The target was a polymer-forming cytoskeletal protein from Planctomycetota, or possibly one domain of it. Its site comprised a strand running from K92 to S96, the loop after it, and the stretch from F101 to I107. All structures and binding effects described here were computed, and none was measured.

Target sequence: MADASEIITIIGPDTTIIGEMKFDKTARIQGSFEGKITAGGELQIGAGATCKADVSANKVQCDGVIEGDVTAREHLELAAKARIQGDIVAAKLVVSEGASFVGHCKIGPDAFKDNGASGSVESKPQAKPAAQASQPAKK

Starting design, a 78-residue minibinder: SKSLKEIVKEMAKSFFNEGEVEPVIEVSIDNDEIFLFERNGKYLMAIIDENGTAEFYGLSEEEFEELKEYLEELKERQ

The predicted pose of the binder on its target:
């Protein structure tokens, strides 16, 4: 077993990245990131790190600052110095004493009924507004 | 800097999108503090453990009613 295969990517504390980051396993950010993060695995935000980004991952472990919306499909953990400003969607949320969060949150199984899995969730409600049903014109 | 009880209150405000939210049940069992919240058709449980964390679970109506009954029974047996 190779390794530290849990952490494949590390962005160091003196680094600033602006853009989009996509990965499938585990990445740790210790510097600054701005933009969008999309992961099939785990994102770790180190103490002192700042992410001005929308984050989507299976697991998010935050020790630093996130300004943006966070979607954690399995687990979101906020450590004692974590600060999140934005909206959270998480299946499970764990918060350590000292952490702070400002925004709205959705937690639990219902949190993902509106999540970006579009197309399959709306298969049942095909209803049209009643007001439009009063327009018999065909187009 | 914020205590766990303050965090539970703040998370409840964010979950319900309300300025003030009080639990319908607050009970201490062993070393855990358990909070149940109900507002606007949404249900939340928070558990403060002895290890310095708060866990949050969004509940269905059925889960909330079963858990409420269970916790009330446990509270009486203390």
């Amino acid at each position: 077993m190779a390794d530290a295969s849990e952490i494949i990517t590390i962005i160091g504390p003196d680094t600033t990245i602006i853009g989009e980051m996509k990965f499938d396993k585990t990445a740790r950010i210790q510097g600054s990131f701005e933009g969008k993060i999309t992961a099939g695995g785990e994102l770790q935000i180190g103490a002192g790190a700042t992410c001005k980004a929308d984050v989507s991952a299976n697991k998010v472990q935050c020790d630093g600052v996130i300004e943006g919306d966070v979607t954690a499909r399995e687990h979101l953990e906020l450590a004692a110095k974590a600060r999140i400003q934005g909206d959270i969607v998480a299946a499970k949320l764990v918060v350590s004493e000292g952490a702070s969060f400002v925004g709205h949150c959705k937690i639990g199984p219902d949190a993902f009924k509106d999540n970006g899995a579009s197309g399959s969730v709306e298969s049942k409600p095909q209803a049209k507004p009643a007001a439009q049903a009063s327009q018999p014109a065909k187009k | 800097s914020k205590s766990l009880k303050e965090i539970v209150k703040e998370m409840a405000k964010s979950f319900f999108n309300e300025g003030e939210v009080e639990p319908v049940i607050e009970v201490s069992i062993d070393n855990d503090e358990i909070f149940l919240f109900e507002r606007n058709g949404k249900y939340l449980m928070a558990i403060i453990d002895e290890n310095g964390t708060a866990e949050f679970y969004g509940l269905s109506e059925e889960e909330f009613e079963e858990l409420k009954e269970y916790l009330e029974e446990l509270k009486e047996r203390q």

The binder's strand 4 (G52 to F56) paired with the target backbone at L93, V95 and E97. Helix 1 lay alongside, against target V95, F101, C105 and I107. Each variant altered the current lead, the best binder up to that point.

## Variant 1

With S3A and Y57R, computed binding fell sharply. Loop residue A3 rested against target E97, which the serine had only grazed. On strand 4, R57 lost the tyrosine's faint contact with target K92, and the binder moved. A positive charge near that lysine may have been unfavorable, though neither change was tested alone.

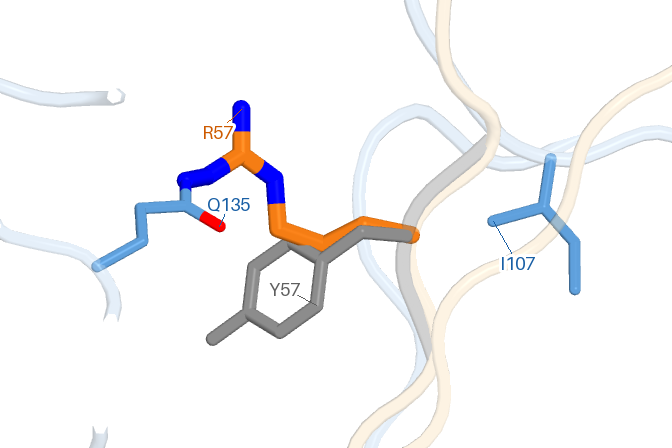
Y57R near target I107 and Q135, with the old binder overlaid on the new pose (old side chain gray, new orange, target residues blue). Each close-up shows one of several predicted models, with close polar atoms joined by dashes; the discussion ignores those that don't recur across predictions.

## Variant 2

M45L and T53K ranked higher, and this variant became the current lead. On strand 4, K53 kept the threonine's packing against target V94 and added a salt bridge to target E77. Lysine suits both roles, with a hydrocarbon stem and a charged tip. It probably supplied the gain, since position 45 made no lasting target contact before or after.

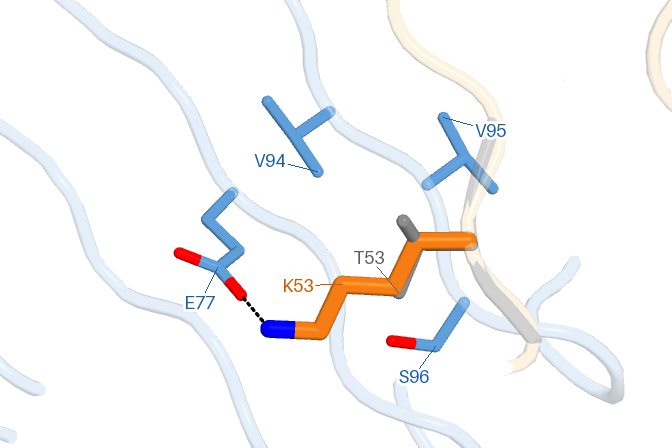
T53K with target E77, V94, V95 and S96, the old binder overlaid on the new pose.

## Variant 3

S14N, F15L and G52A ranked far lower. In helix 1, N14 kept the serine's hydrogen bond to the target G103 backbone and added contact with F101, but L15 hardly reached target C105 and I107, where the phenylalanine had packed. A52 preserved the strand pairing. The pose shifted, perhaps to accommodate the larger residues at 14 and 52.

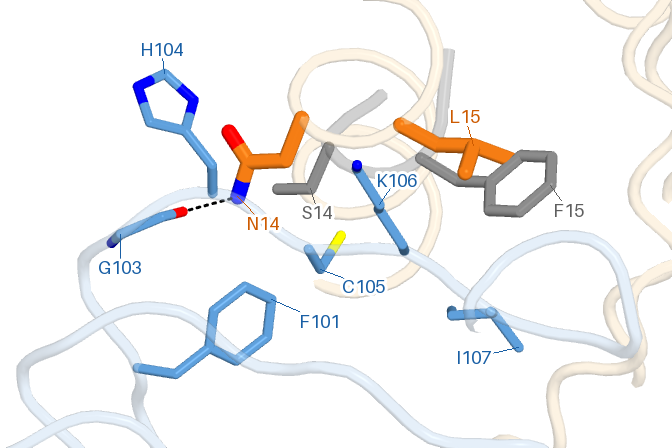
S14N and F15L beside target F101 and G103 to I107.

## Variant 4

A54P and Y70R sent computed binding far down, leaving no reliable pose. A54 had shared backbone hydrogen bonding with target V95, whereas Y70 in helix 2 had no stable contact. Proline lacks an amide hydrogen and distorts strands, so disrupted pairing is the likely explanation.

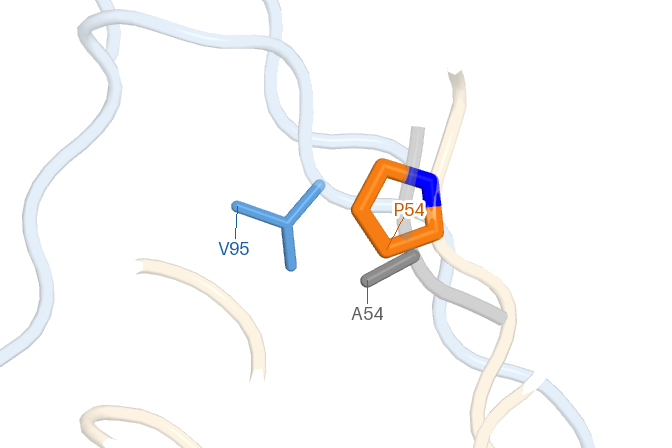
A54P opposite target V95.

## Variant 5

The combination K53L, F56H and L59Y ranked much lower and could not be placed with confidence. Leucine could not reproduce the K53 salt bridge to target E77, and polar histidine replaced a ring that had packed on target L93 and V95. Either loss could have mattered. Loop residue L59 had only brushed target P109.

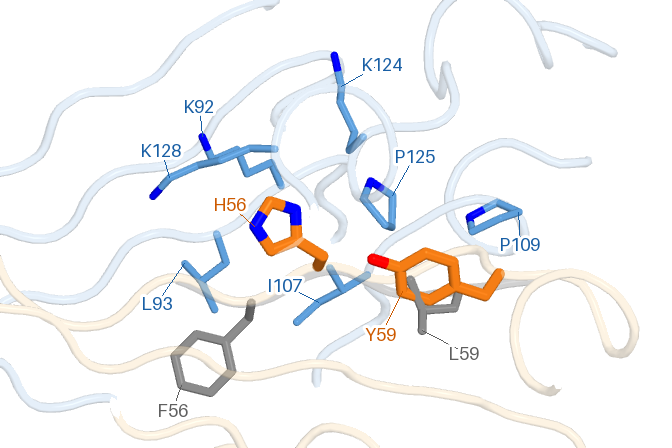
F56H and L59Y overlaid on the earlier pose, near target K92, L93, I107 and P109.

## Variant 6

Computed binding went up with N17R, I29V and L67N, and all three were carried forward. R17, just past helix 1, still lay against target H104, although its charge now sat near target K106. N67 in helix 2 began to graze target Q126, and position 29 stayed off the interface. The pose shifted, and these contacts do not explain the gain.

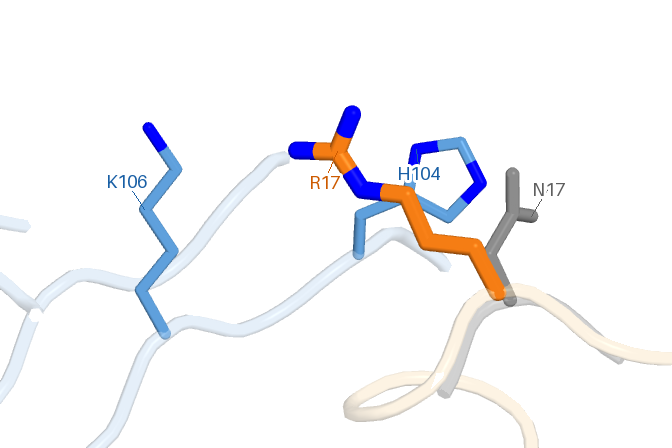
N17R beside target H104 and K106.

## Variant 7

S14A, A54W and L74F gave a steep drop in rank and no dependable pose. Alanine removed the hydroxyl of S14, which had hydrogen-bonded to the target backbone at G103 and C105. Tryptophan put great bulk in the middle of the paired strand, opposite target V95, and plausibly crowded it. L74 had made no persistent contact.

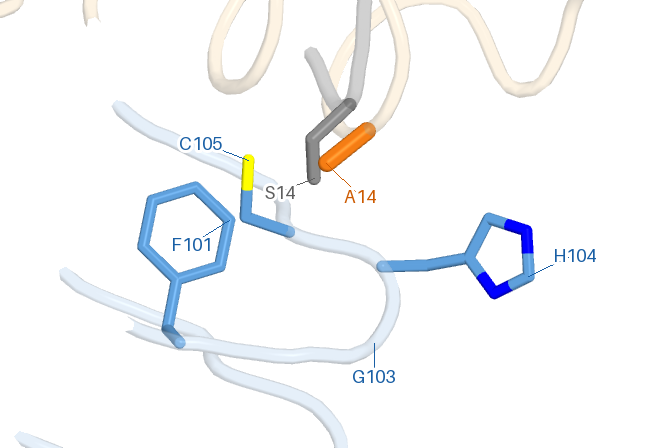
S14A with target F101, G103, H104 and C105.

## Variant 8

F15L with L74F ranked lower. L15 still packed on target C105 and I107, F74 stayed clear of the target, and binder L45 gained contact with target A127. The smaller leucine may have filled its hydrophobic patch less well, or F74 may have disturbed the binder's fold. The contacts did not settle this.

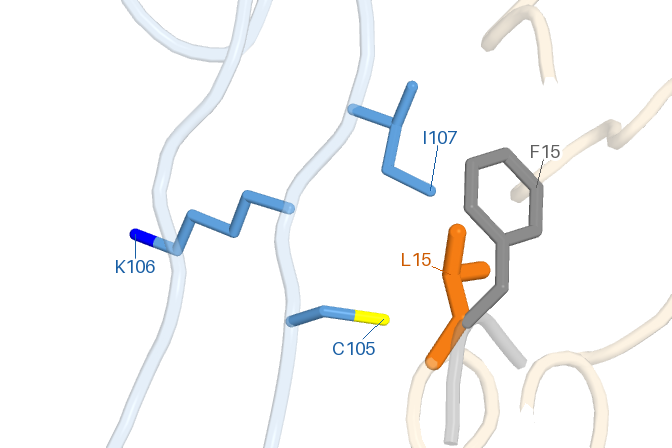
F15L against target C105, K106 and I107.

## Variant 9

After L4H, S14L, G52Y and G58L, computed binding dropped steeply and no trustworthy pose emerged. L4 had packed on target E97, and leucine at 14 could not replace the serine's side-chain hydrogen bonds. The glycines lay at either end of strand 4, near target E97 and I107 to P109. Large side chains there may have obstructed close approach.

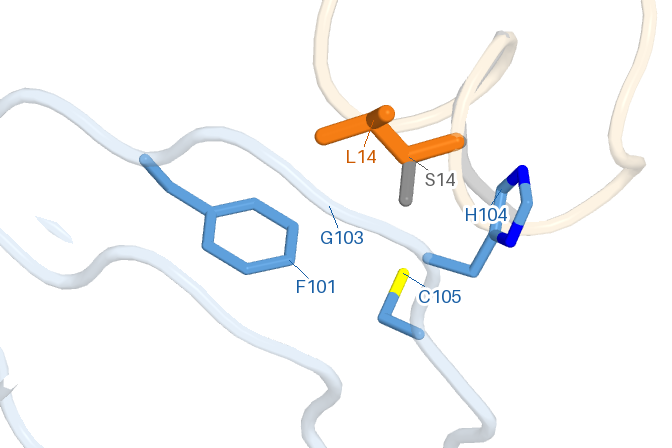
S14L overlaid on the earlier pose, with target F101 and G103 to C105.

## Variant 10

L4A, L44F and L74P ranked far below the current lead. A4 kept contact with target E97 and added a backbone hydrogen bond, while F44 on strand 3 packed more closely on target I107 as binder F15 lost it. Proline may have disrupted helix 2, a cost that the target contacts would not show.

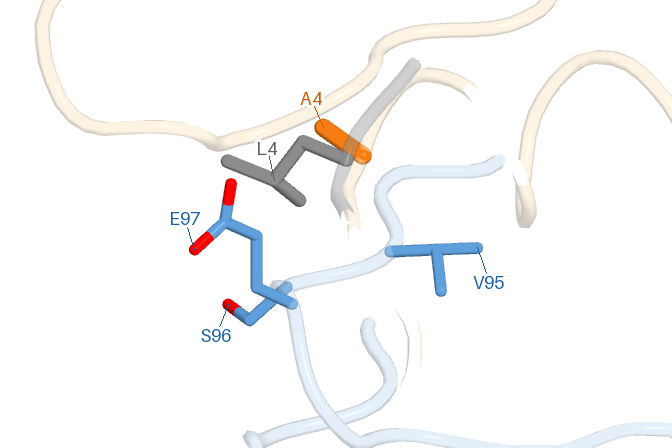
L4A near target V95, S96 and E97.

## Variant 11

M11I, S14A, E18V and V24L raised computed binding, giving a new lead. I11 kept the methionine's packing on target L93 and F101 but no longer reached C105. A14 exchanged the serine's hydrogen bonds for packing on target F101 and H104 and a backbone hydrogen bond with C105. Positions 18 and 24 made no regular contact.

A compact, nonpolar helix face may have seated better here, although no change was isolated. The result also suggests that A54W or L74F, rather than S14A, caused the drop in variant 7.

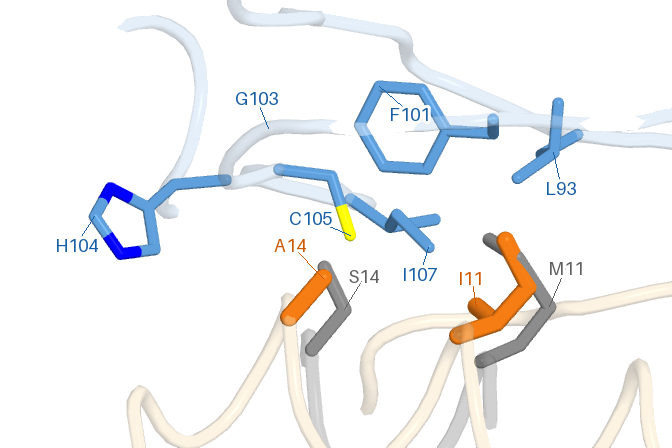
S14A and M11I against target L93, F101, H104, C105 and I107.

## Variant 12

A54V and F56N ranked lower. Both strand 4 residues kept their backbone pairing. N56 added a hydrogen bond to the target L93 backbone but lost the phenylalanine's packing on V95, and binder I11 moved from target F101 to V95. The extra polar bond apparently did not compensate for the missing ring, though V54 may have contributed.

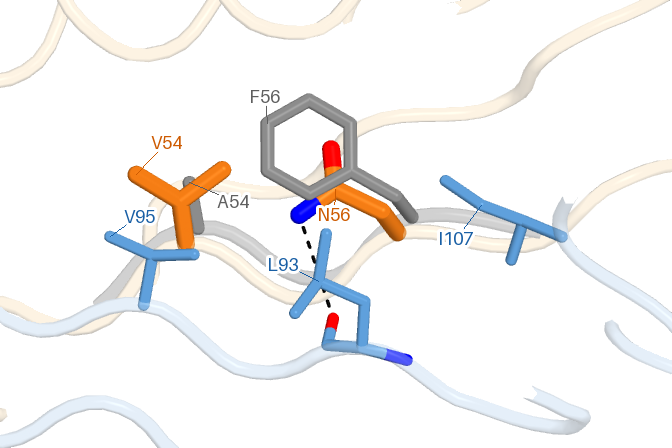
F56N and A54V with target L93, V95 and I107.

## Variant 13

F15S and Y70D left computed binding about level, and the current lead was kept. S15 gave up the packing on target I107, and D70 lost the tyrosine's contacts with target A127 and K128. Binder F56 now reached I107, possibly compensating. Neither replaced ring appeared essential in this background.

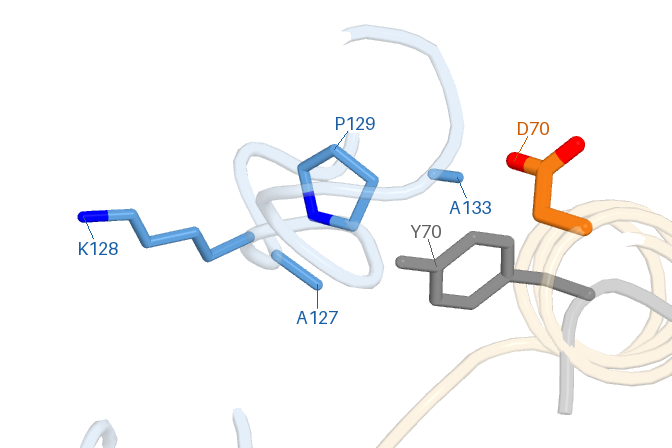
Y70D near target A127, K128, P129 and A133.

## Variant 14

I11M, G58P and Y70R lowered the rank substantially. M11 traded target L93 for C105, R70 moved to target A131, and P58 pressed on target I107 and G108, which glycine had only skimmed. The pose shifted, and binder K2 lost its backbone bond to target G98. Proline on strand 4 is the likeliest cause, since earlier leads carried M11 and variant 13 had tolerated losing Y70.

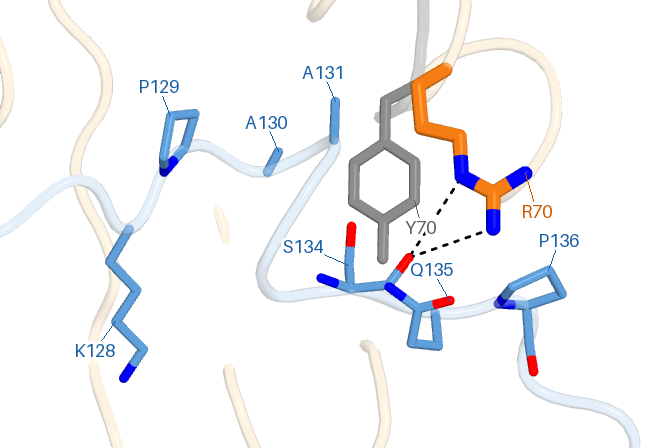
Y70R near target K128, P129, A130 and A131.

## Variant 15

Computed binding went down sharply with E55G, F56A and L59F. G55 largely lost the packing on target V94, and A56 kept its backbone pairing but no longer packed on target L93 or V95. F59 contacted target P125 as leucine had. The binder shifted, suggesting that strand pairing needed side-chain support.

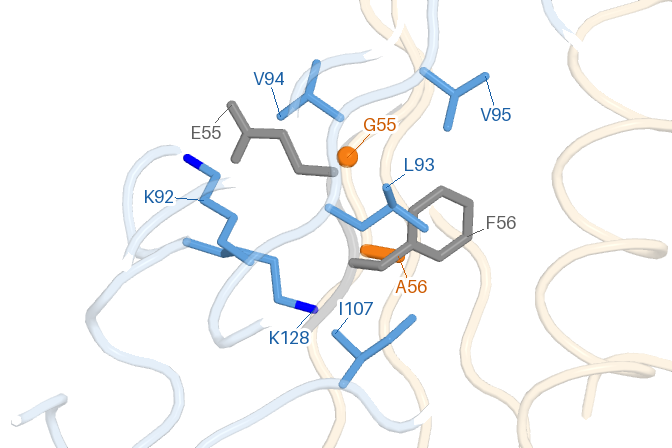
F56A and E55G opposite target K92 to V95.

## Variant 16

E10I, L59M, Y70W and L71F ranked about the same, so none was adopted. Position 10 still only grazed target F101. M59 and F71 lost contact with target P125 and A127, respectively, and W70 moved from target A127 and K128 to A131. These contacts with the target's C-terminal tail therefore seemed to contribute little.

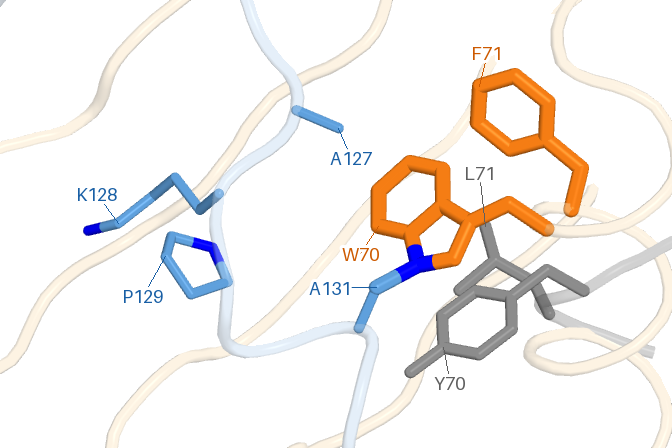
Y70W and L71F near target A127, K128, P129 and A131.

## Final design and target preferences

Variant 11 was the best design, ranking far above the start with a confidently predicted interface. It carried M11I, S14A, N17R, E18V, V24L, I29V, M45L, T53K and L67N.

Final sequence: SKSLKEIVKEIAKAFFRVGEVEPLIEVSVDNDEIFLFERNGKYLLAIIDENGKAEFYGLSEEEFEENKEYLEELKERQ

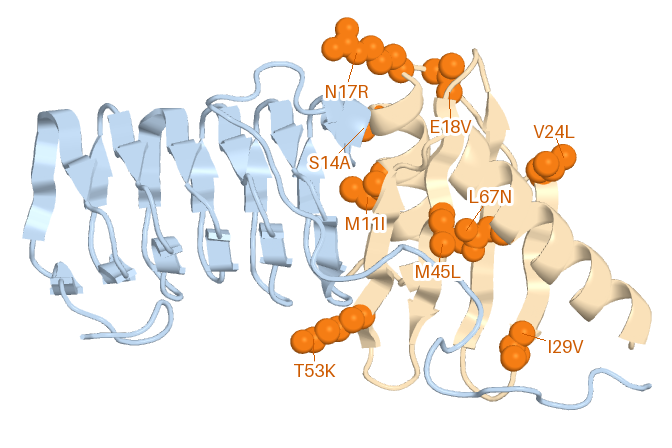
The final complex, with the target pale blue, the binder pale orange and side chains that differ from the start as orange spheres.

The predictions favor an intact binder strand paired with target L93, V95 and E97 through G52, A54 and F56. Position 56 preferred a large hydrophobic ring covering target L93 and V95. Position 55 appeared to need a side chain that could pack on target V94, and lysine at 53 reached both V94 and the acidic E77.

On helix 1, the predictions favor nonpolar residues against target L93, V95 and F101: isoleucine at 7 and 11, and a small alanine at 14. F15 covered target I107 but appeared replaceable in the final background, as did several contacts with the target's tail.

Because changes came in groups, the cautions remain inferences. The predictions argue against proline in strand 4 or helix 2, larger residues at 14, 52, 54 and 58, and small or polar residues at 56.